A nanobody against CbiX, mutation by mutation

The starting design was a nanobody of 119 residues, modelled against the bacterial cobalamin biosynthesis protein CbiX. All structures and binding effects here are computed rather than measured, and they may be mistaken.

Target sequence: MRAILLLGHGSKADGANQSMYQIAQLIKEKGGYETVECAFLGLSPPFIHHGIERCVSQGAREIIVIPYFLLAGEHVRRDLPKKVDEEKEKYPETDIILGPPIGFHPKLAEIILERINEVDGHNKRSQRY

Starting nanobody: QVQLAETGGGLVQPGGARTLSCAASESISSFNIMGWYRQAPGKPRELVAEIASDGDTYYGDSLKGRFTISRDNAANTVNLQMNNLAPEDTALYYCNAIRREGLRDKNYWGQGTQVTVSS

Here is the predicted structure of the unmutated complex.
């Protein structure tokens, strides 16, 4: 079974990560995945090791880690592959793959334009759920 | 309303030892993971140690071998034994608990207890 692990930066505020969980649910529904989990690099758990363990405990033999970042600093770019490699060593029978971050994507420009239009007051909804 | 209360902080001589204790207002078995974090002045908060409900432990990268986390179900506490303390261990130490609620993870934090290692 292939599982998806979305990996965000994290936030101190309770509920601040709710949008990422909402995206995870949509990926599960639209992609037909049995397991889509969220984890965070810092500030508050769950961290990468928690997310990987949860995927494995649900029967995953392949885990695709997608960094939920628009921007990644030098330390994240260097340290994240190492953290994933540590998990690979812990779970040698599971194929753990670090995918590309969100980064640049043309659809992000479309999202930004939609948010700009919401400022004009022509759309009563500020977010999609 | 989950509350976590840390005790055991204070001033310690270099090379000394100290045990921190985290008491919870609910059974500690109701949480999936409990752990200790620390934050030194001017630095981000970092994981020190954690313990899962099944007893599995995980330690932060810089702390192997000196710190031990344990669970005491009878006392309803999660404890951090700190040995061979050094000035770099000076920080505010926080208790954390994670409970899976539905499809989401809920974090609970204590107010923290200060550990100061004198120079």
């Amino acid at each position: 079974m292939r599982a998806i692990l979305l990996l965000g930066h994290g936030s101190k505020a309770d509920g601040a990560n709710q949008s990422m969980y909402q995206i995870a649910q949509l990926i599960k529904e639209k992609g037909g995945y049995e397991t889509v989990e969220c984890a965070f690099l810092g500030l508050s758990p769950p961290f990468i090791h928690h997310g990987i363990e949860r995927c494995v405990s649900q029967g995953a033999r392949e885990i695709i880690v997608i960094p939920y970042f628009l921007l990644a600093g030098e330390h994240v770019r260097r340290d994240l592959p190492k953290k994933v490699d540590e998990e690979k060593e812990k779970y040698p029978e599971t194929d753990i793959i670090l995918g590309p971050p969100i980064g640049f994507h043309p659809k992000l420009a479309e999202i930004i334009l939609e948010r700009i239009n919401e400022v004009d007051g022509h759309n009563k909804r500020s977010q999609r759920y | 309303q989950v509350q976590l209360a840390e005790t055991g902080g204070g001033l310690v001589q270099p090379g000394g030892a100290r045990t921190l204790s985290c008491a919870a207002s609910e059974s500690i078995s109701s949480f999936n993971i409990m752990g200790w974090y620390r934050q030194a002045p001017g630095k981000p908060r970092e994981l020190v140690a954690e313990i899962a409900s099944d007893g599995d432990t995980y330690y932060g990268d810089s702390l192997k071998g000196r710190f031990t986390i344990s669970r005491d179900n009878a006392a309803n506490t999660v404890n951090l034994q700190m040995n061979n303390l050094a000035p770099e261990d000076t920080a505010l130490y926080y208790c954390n608990a994670i409970r899976r609620e539905g499809l989401r993870d809920k974090n609970y934090w204590g107010q923290g207890t200060q550990v100061t290692v004198s120079s």

Residues are numbered sequentially along each chain, not by an antibody scheme. The nanobody's Y37, I98, N107 and W109 gathered around the target loop running from S44 to F47. Its I33, E50 and Y58 met the helix bearing H49 and H50. CDR3 also formed salt bridges, from R100, D105 and K106 to the target's E37, R54 and D14 respectively. Each trial mutated the best nanobody so far, called the template, and was compared with it.

Trial 1 was Y58I+N107V. In CDR2, Y58 had rested against the target's H49, while N107 in CDR3 had touched P45 and hydrogen-bonded to its backbone. The modelled interaction got weaker, and the template stayed. The variant could not be placed reliably. Losing either the aromatic ring or the hydrogen-bonding amide may have been responsible.

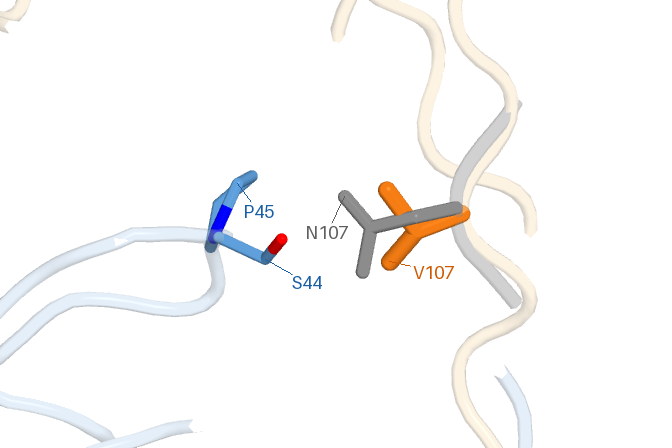
N107V near the target's S44 and P45, laid onto the template's pose, with the old side chain gray, the new one orange and target residues blue. Dashes in these pictures mark polar contacts in a single prediction; the text follows the consensus of the predictions, so the two can differ.

Trial 2 made E50T in CDR2, where the glutamate had hydrogen-bonded to the target's H49 and H50. Predicted affinity increased, and this became the template. Threonine kept the bond and packing with H50, while the binder's D56 took up a bond to H49 and leaned on E53. N107 eased off P45, and the binder's D54 came near the like-charged E53. A shorter polar side chain probably let CDR2 settle better against the helix.

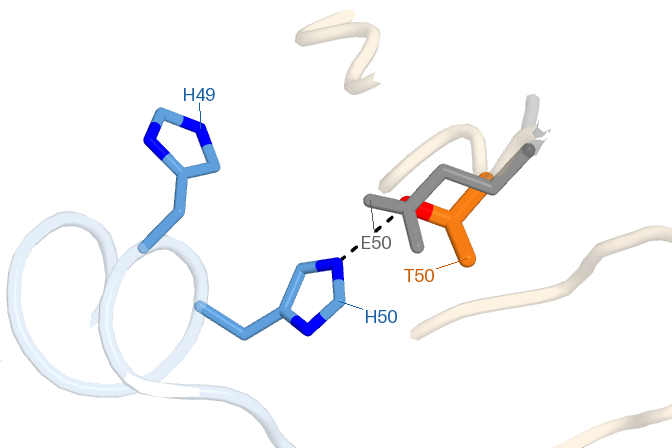
E50T with the target's H49 and H50.

Trial 3 combined N32S+D54Y. N32 in CDR1 had only grazed the target's R54, and D54 in CDR2 had sat near E53. Predicted affinity fell sharply, so neither mutation was kept. No dependable pose emerged. Removing a charge repulsion might have been expected to help, so perhaps tyrosine was too bulky or N32 supported its own loop.

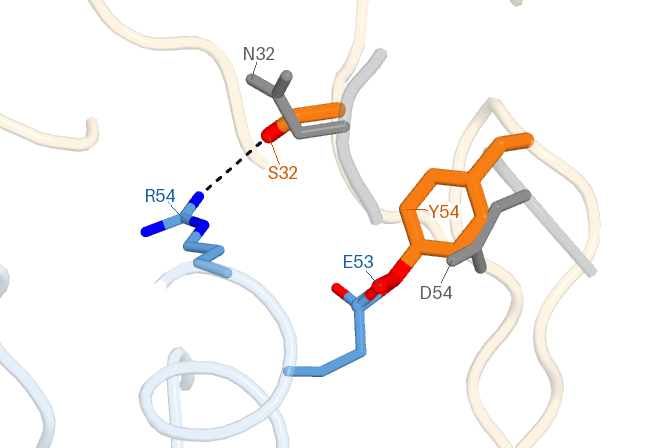
D54Y and N32S with the target's E53 and R54.

Trial 4 introduced R100S+D105P in CDR3. R100 had paired with the target's E37, though close to the positive R54. D105 had paired with R54, hydrogen-bonded to Y21 and packed against Y21 and P46. The modelled interaction became much weaker, and the pair was dropped. The binding geometry was left uncertain. Both salt-bridging groups were gone, and proline may also have distorted the loop.

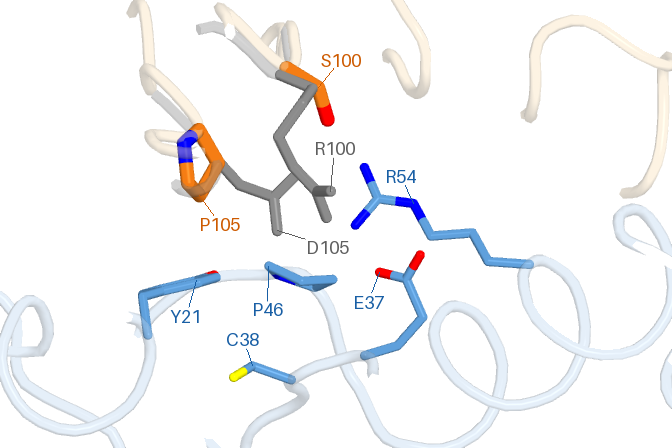
D105P and R100S, laid onto the template's pose, near the target's Y21, E37, P46 and R54.

Trial 5 reversed a charge with R100E, at the arginine lying between the target's E37 and R54. There was a large decrease in predicted affinity, and arginine stayed. The model found no convincing placement. Glutamate might have suited R54, but it would also have faced E37 with a like charge, which plausibly cost more.

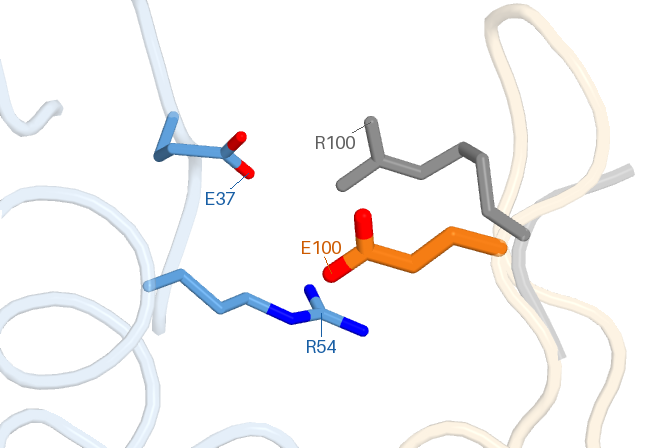
R100E, laid onto the template's pose, with the target's E37 and R54.

In trial 6, L103G removed a CDR3 side chain that had lain against the target's Q25. The modelled interaction weakened greatly, leaving the template unchanged. The variant had no well-defined pose. Glycine offers almost no packing surface and loosens a backbone, and either effect could have unsettled CDR3.

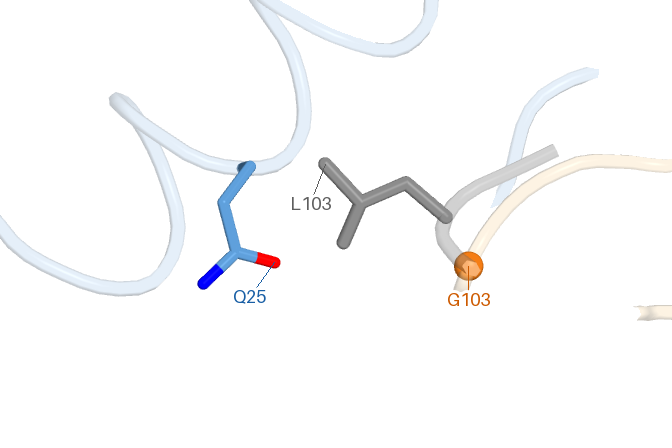
L103G, laid onto the template's pose, beside the target's Q25.

Trial 7 paired L103P+D105S, replacing the leucine on the target's Q25 and the aspartate that engaged Y21, P46 and R54. Predicted affinity dropped steeply, and both were discarded. Again the complex was poorly determined. Serine could not supply the salt bridge and proline would restrict the loop, but their separate costs were unknown.

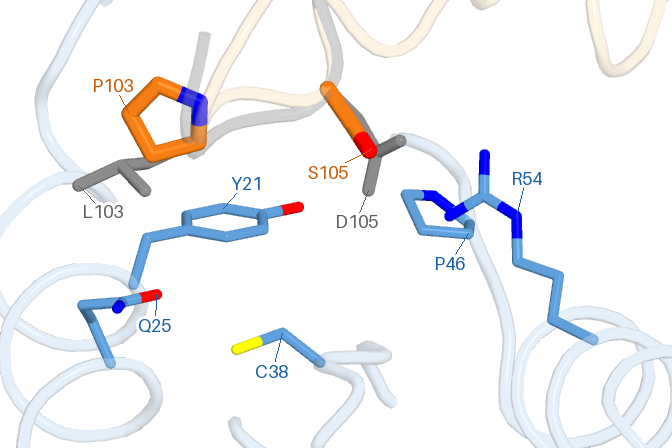
D105S and L103P, laid onto the template's pose, near the target's Y21, Q25, P46 and R54.

Trial 8 was T50I, at the threonine that touched and hydrogen-bonded to the target's H50. The modelled interaction came out far weaker, so threonine remained. No trustworthy pose was obtained. Isoleucine is branched like threonine but larger and without a hydroxyl, suggesting that this spot needed a polar partner for the histidine.

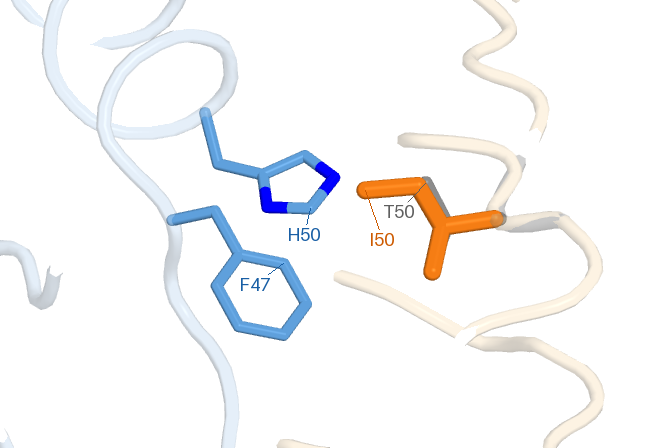
T50I, laid onto the template's pose, with the target's F47 and H50.

Trial 9 made R104L in CDR3, where arginine had rested on the target's Y21. Predicted affinity decreased markedly, and the mutation was set aside. The nanobody's position became uncertain. Leucine can also pack against tyrosine, so that contact alone did not explain the result. Arginine's reach or charge may have mattered.

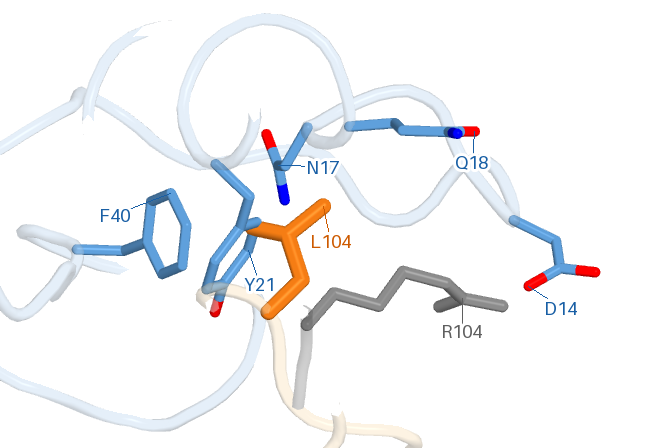
R104L, laid onto the template's pose, near the target's D14, N17, Q18, Y21 and F40.

Trial 10 tried T50L, again at the threonine bonded to the target's H50. A much weaker modelled interaction followed, and the template held. Leucine gave no reliable pose either. Two differently shaped hydrophobic residues had now fared alike, pointing to the lost hydrogen bond, the added bulk or both.

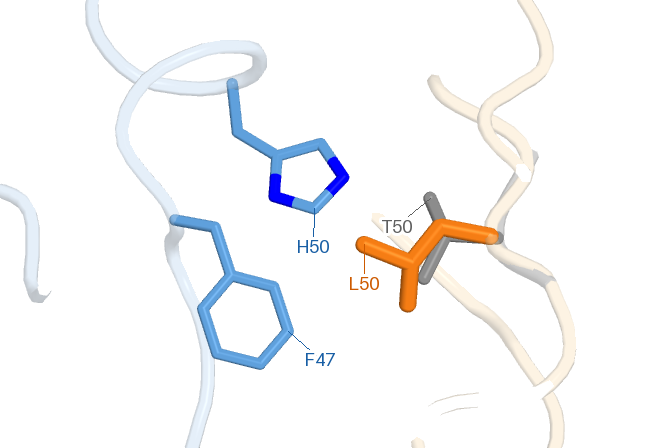
T50L, laid onto the template's pose, with the target's F47 and H50.

Trial 11 was I98Y, at a CDR3 residue packed against the target's P45 and P46. The modelled interaction got stronger, and tyrosine was carried forward. It retained both proline contacts and added a hydrogen bond to Y21. Nearby, the binder's I33 reached both prolines and R100 settled on Y21, while the contacts of Y37 with P45, R100 with E37 and L103 with Q25 disappeared. Aromatic rings pack well against proline, which probably favored this new seating.

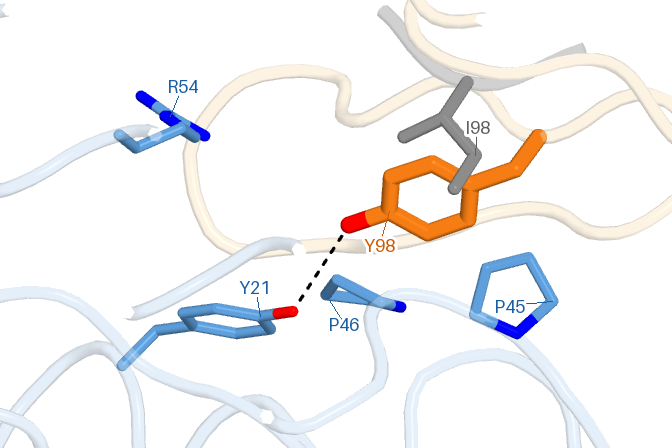
I98Y with the target's Y21, P45, P46 and R54.

Trial 12 shortened a CDR1 side chain with I33V. The isoleucine had touched the target's P45, P46 and H50. Predicted affinity went down substantially, and isoleucine stayed. Valine still met H50 but reached neither proline. The extra carbon apparently let this residue span the gap between the target's helix and loop.

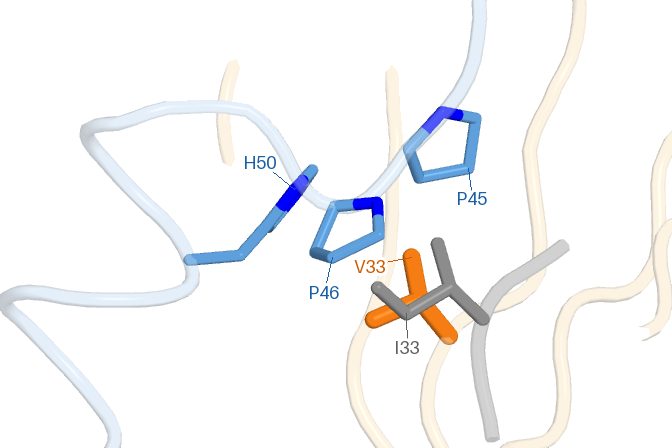
I33V with the target's P45, P46 and H50.

Trial 13 combined D54N+Y98I. D54 had been near the target's E53, and Y98 had covered the prolines and bonded to Y21. The modelled interaction was far weaker, and the template was retained. N54 hydrogen-bonded to E53 and I98 still touched the prolines, but the pose shifted. The older contacts of Y37, R100 and L103 returned, while I33 left the prolines and D56 lost its bond to H49. This largely undid the rearrangement of trial 11, making Y98I the likelier cause.

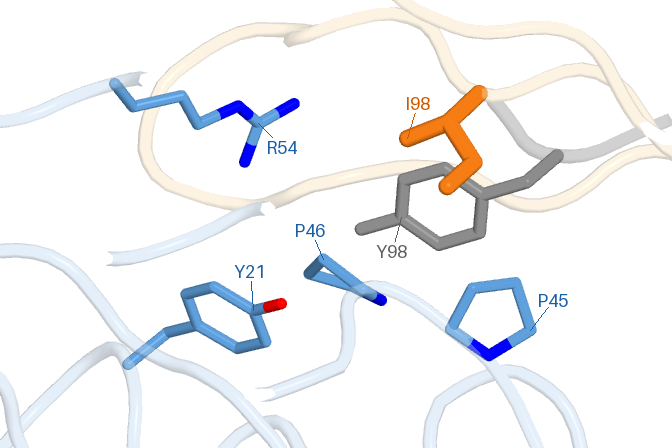
Y98I with the target's Y21, P45, P46 and R54.

Trial 14 introduced R104Y+N107L. In this template R104 had hydrogen-bonded to the target's Q18, and N107 had merely brushed S44 and P45. Predicted affinity suffered a large decrease, so neither was adopted. Y104 packed against G15 and Q18, and L107 against S44 and P45, but the hydrogen bonds from position 104 to Q18 and from D105 to Y21 were gone. The added packing seemingly could not replace those polar contacts.

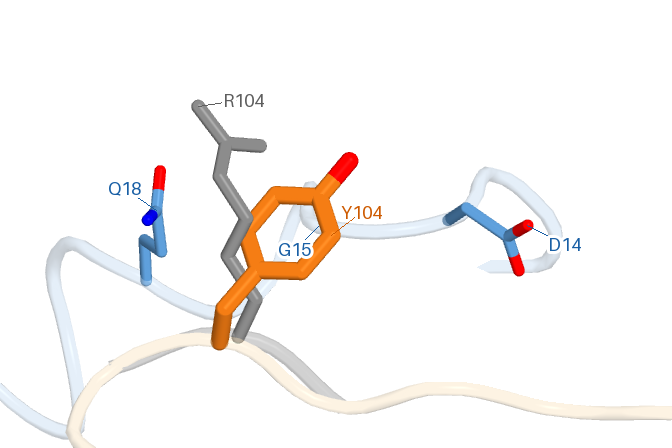
R104Y with the target's D14, G15 and Q18.

Trial 15 was D56N+L103Y. D56 had bonded to the target's H49 and touched E53 despite their shared charge, while L103 had by now nestled against Q18, Y21 and Q22. The modelled interaction weakened considerably, and the template stood. No clear binding mode was predicted. Tyrosine may have crowded the helix, or asparagine may have been a poorer partner for H49.

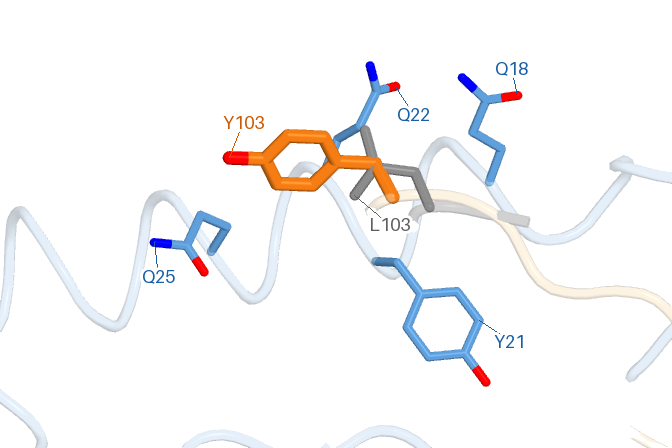
L103Y with the target's Q18, Y21, Q22 and Q25.

Trial 16 made A52M+D54N in CDR2. A52 had made no consistent target contact, and D54 still lay near the target's E53. Predicted affinity rose, and both mutations entered the template. Methionine packed against H50, E53 and R54, asparagine hydrogen-bonded to E53, and the binder's N96 gained contact with P45. Filling unused space and exchanging a repulsion for a hydrogen bond could both have helped, and neither was tested alone.

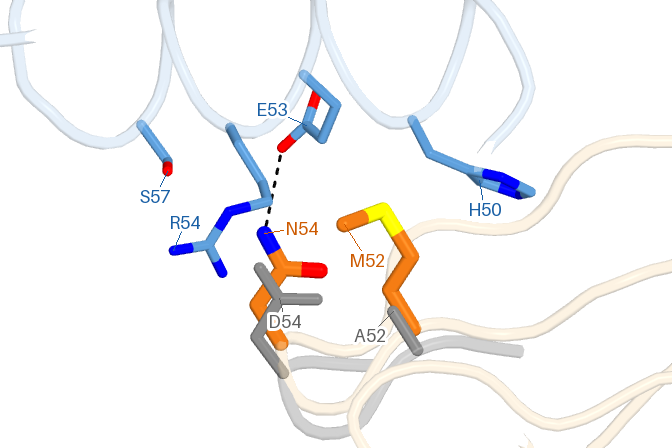
A52M and D54N with the target's H50, E53, R54 and S57.

Trial 17 paired Y98K+R104W. Y98 had lain on the target's P45 and P46, while R104 now formed a salt bridge with D14 and touched G15. The modelled interaction got much weaker, and the pair was not kept. The pose could not be established. Lysine lacked a ring for the prolines and tryptophan lacked a charge for D14, so either could have contributed.

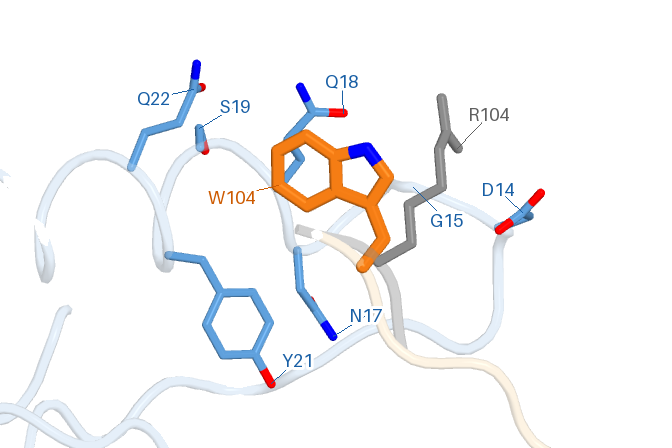
R104W, laid onto the template's pose, near the target's D14, G15, N17, Q18 and Y21.

The best design was therefore the one from trial 16, carrying E50T+A52M+D54N+I98Y. Its predicted affinity was far higher than at the start, and its interface was modelled with confidence.

Final nanobody: QVQLAETGGGLVQPGGARTLSCAASESISSFNIMGWYRQAPGKPRELVATIMSNGDTYYGDSLKGRFTISRDNAANTVNLQMNNLAPEDTALYYCNAYRREGLRDKNYWGQGTQVTVSS

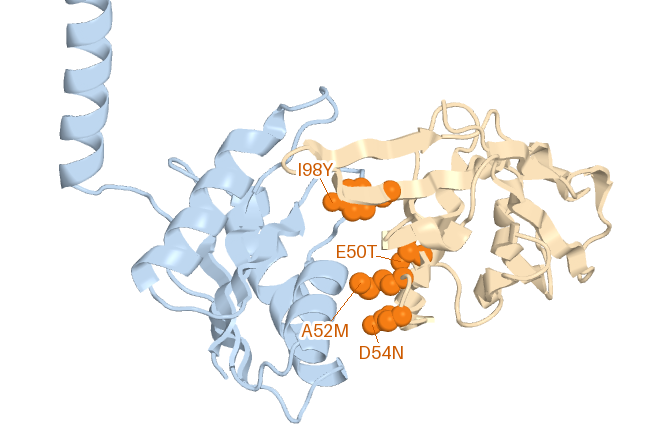
The final complex, with the target pale blue, the binder pale orange and side chains that differ from the start as orange spheres.

At the target's P45 and P46, the predictions favored close packing from the binder's Y98 and I33, with framework Y37 and L47 covering neighboring F47. Along the helix from H49 to R54, they favored a small polar T50 bonded to H50, and the pairing of a long, flexible M52 with a neutral N54 bonded to E53. D56 and Y58 served H49, though neither was tested alone.

Around the target's D14 to Q22, the predictions favored keeping CDR3's mixed chemistry: R100 and L103 for packing on Y21, D105 for hydrogen bonds to N17 and Y21, and positive R104 and K106 for D14. They argued against shortening I33, larger hydrophobic residues at 50, an acid at 100, glycine at 103 and trading R104 for a hydrophobic side chain. Overall, the modelled target preferred a binder that added packing at its prolines and adjoining helix while keeping polar partners for its histidines and D14.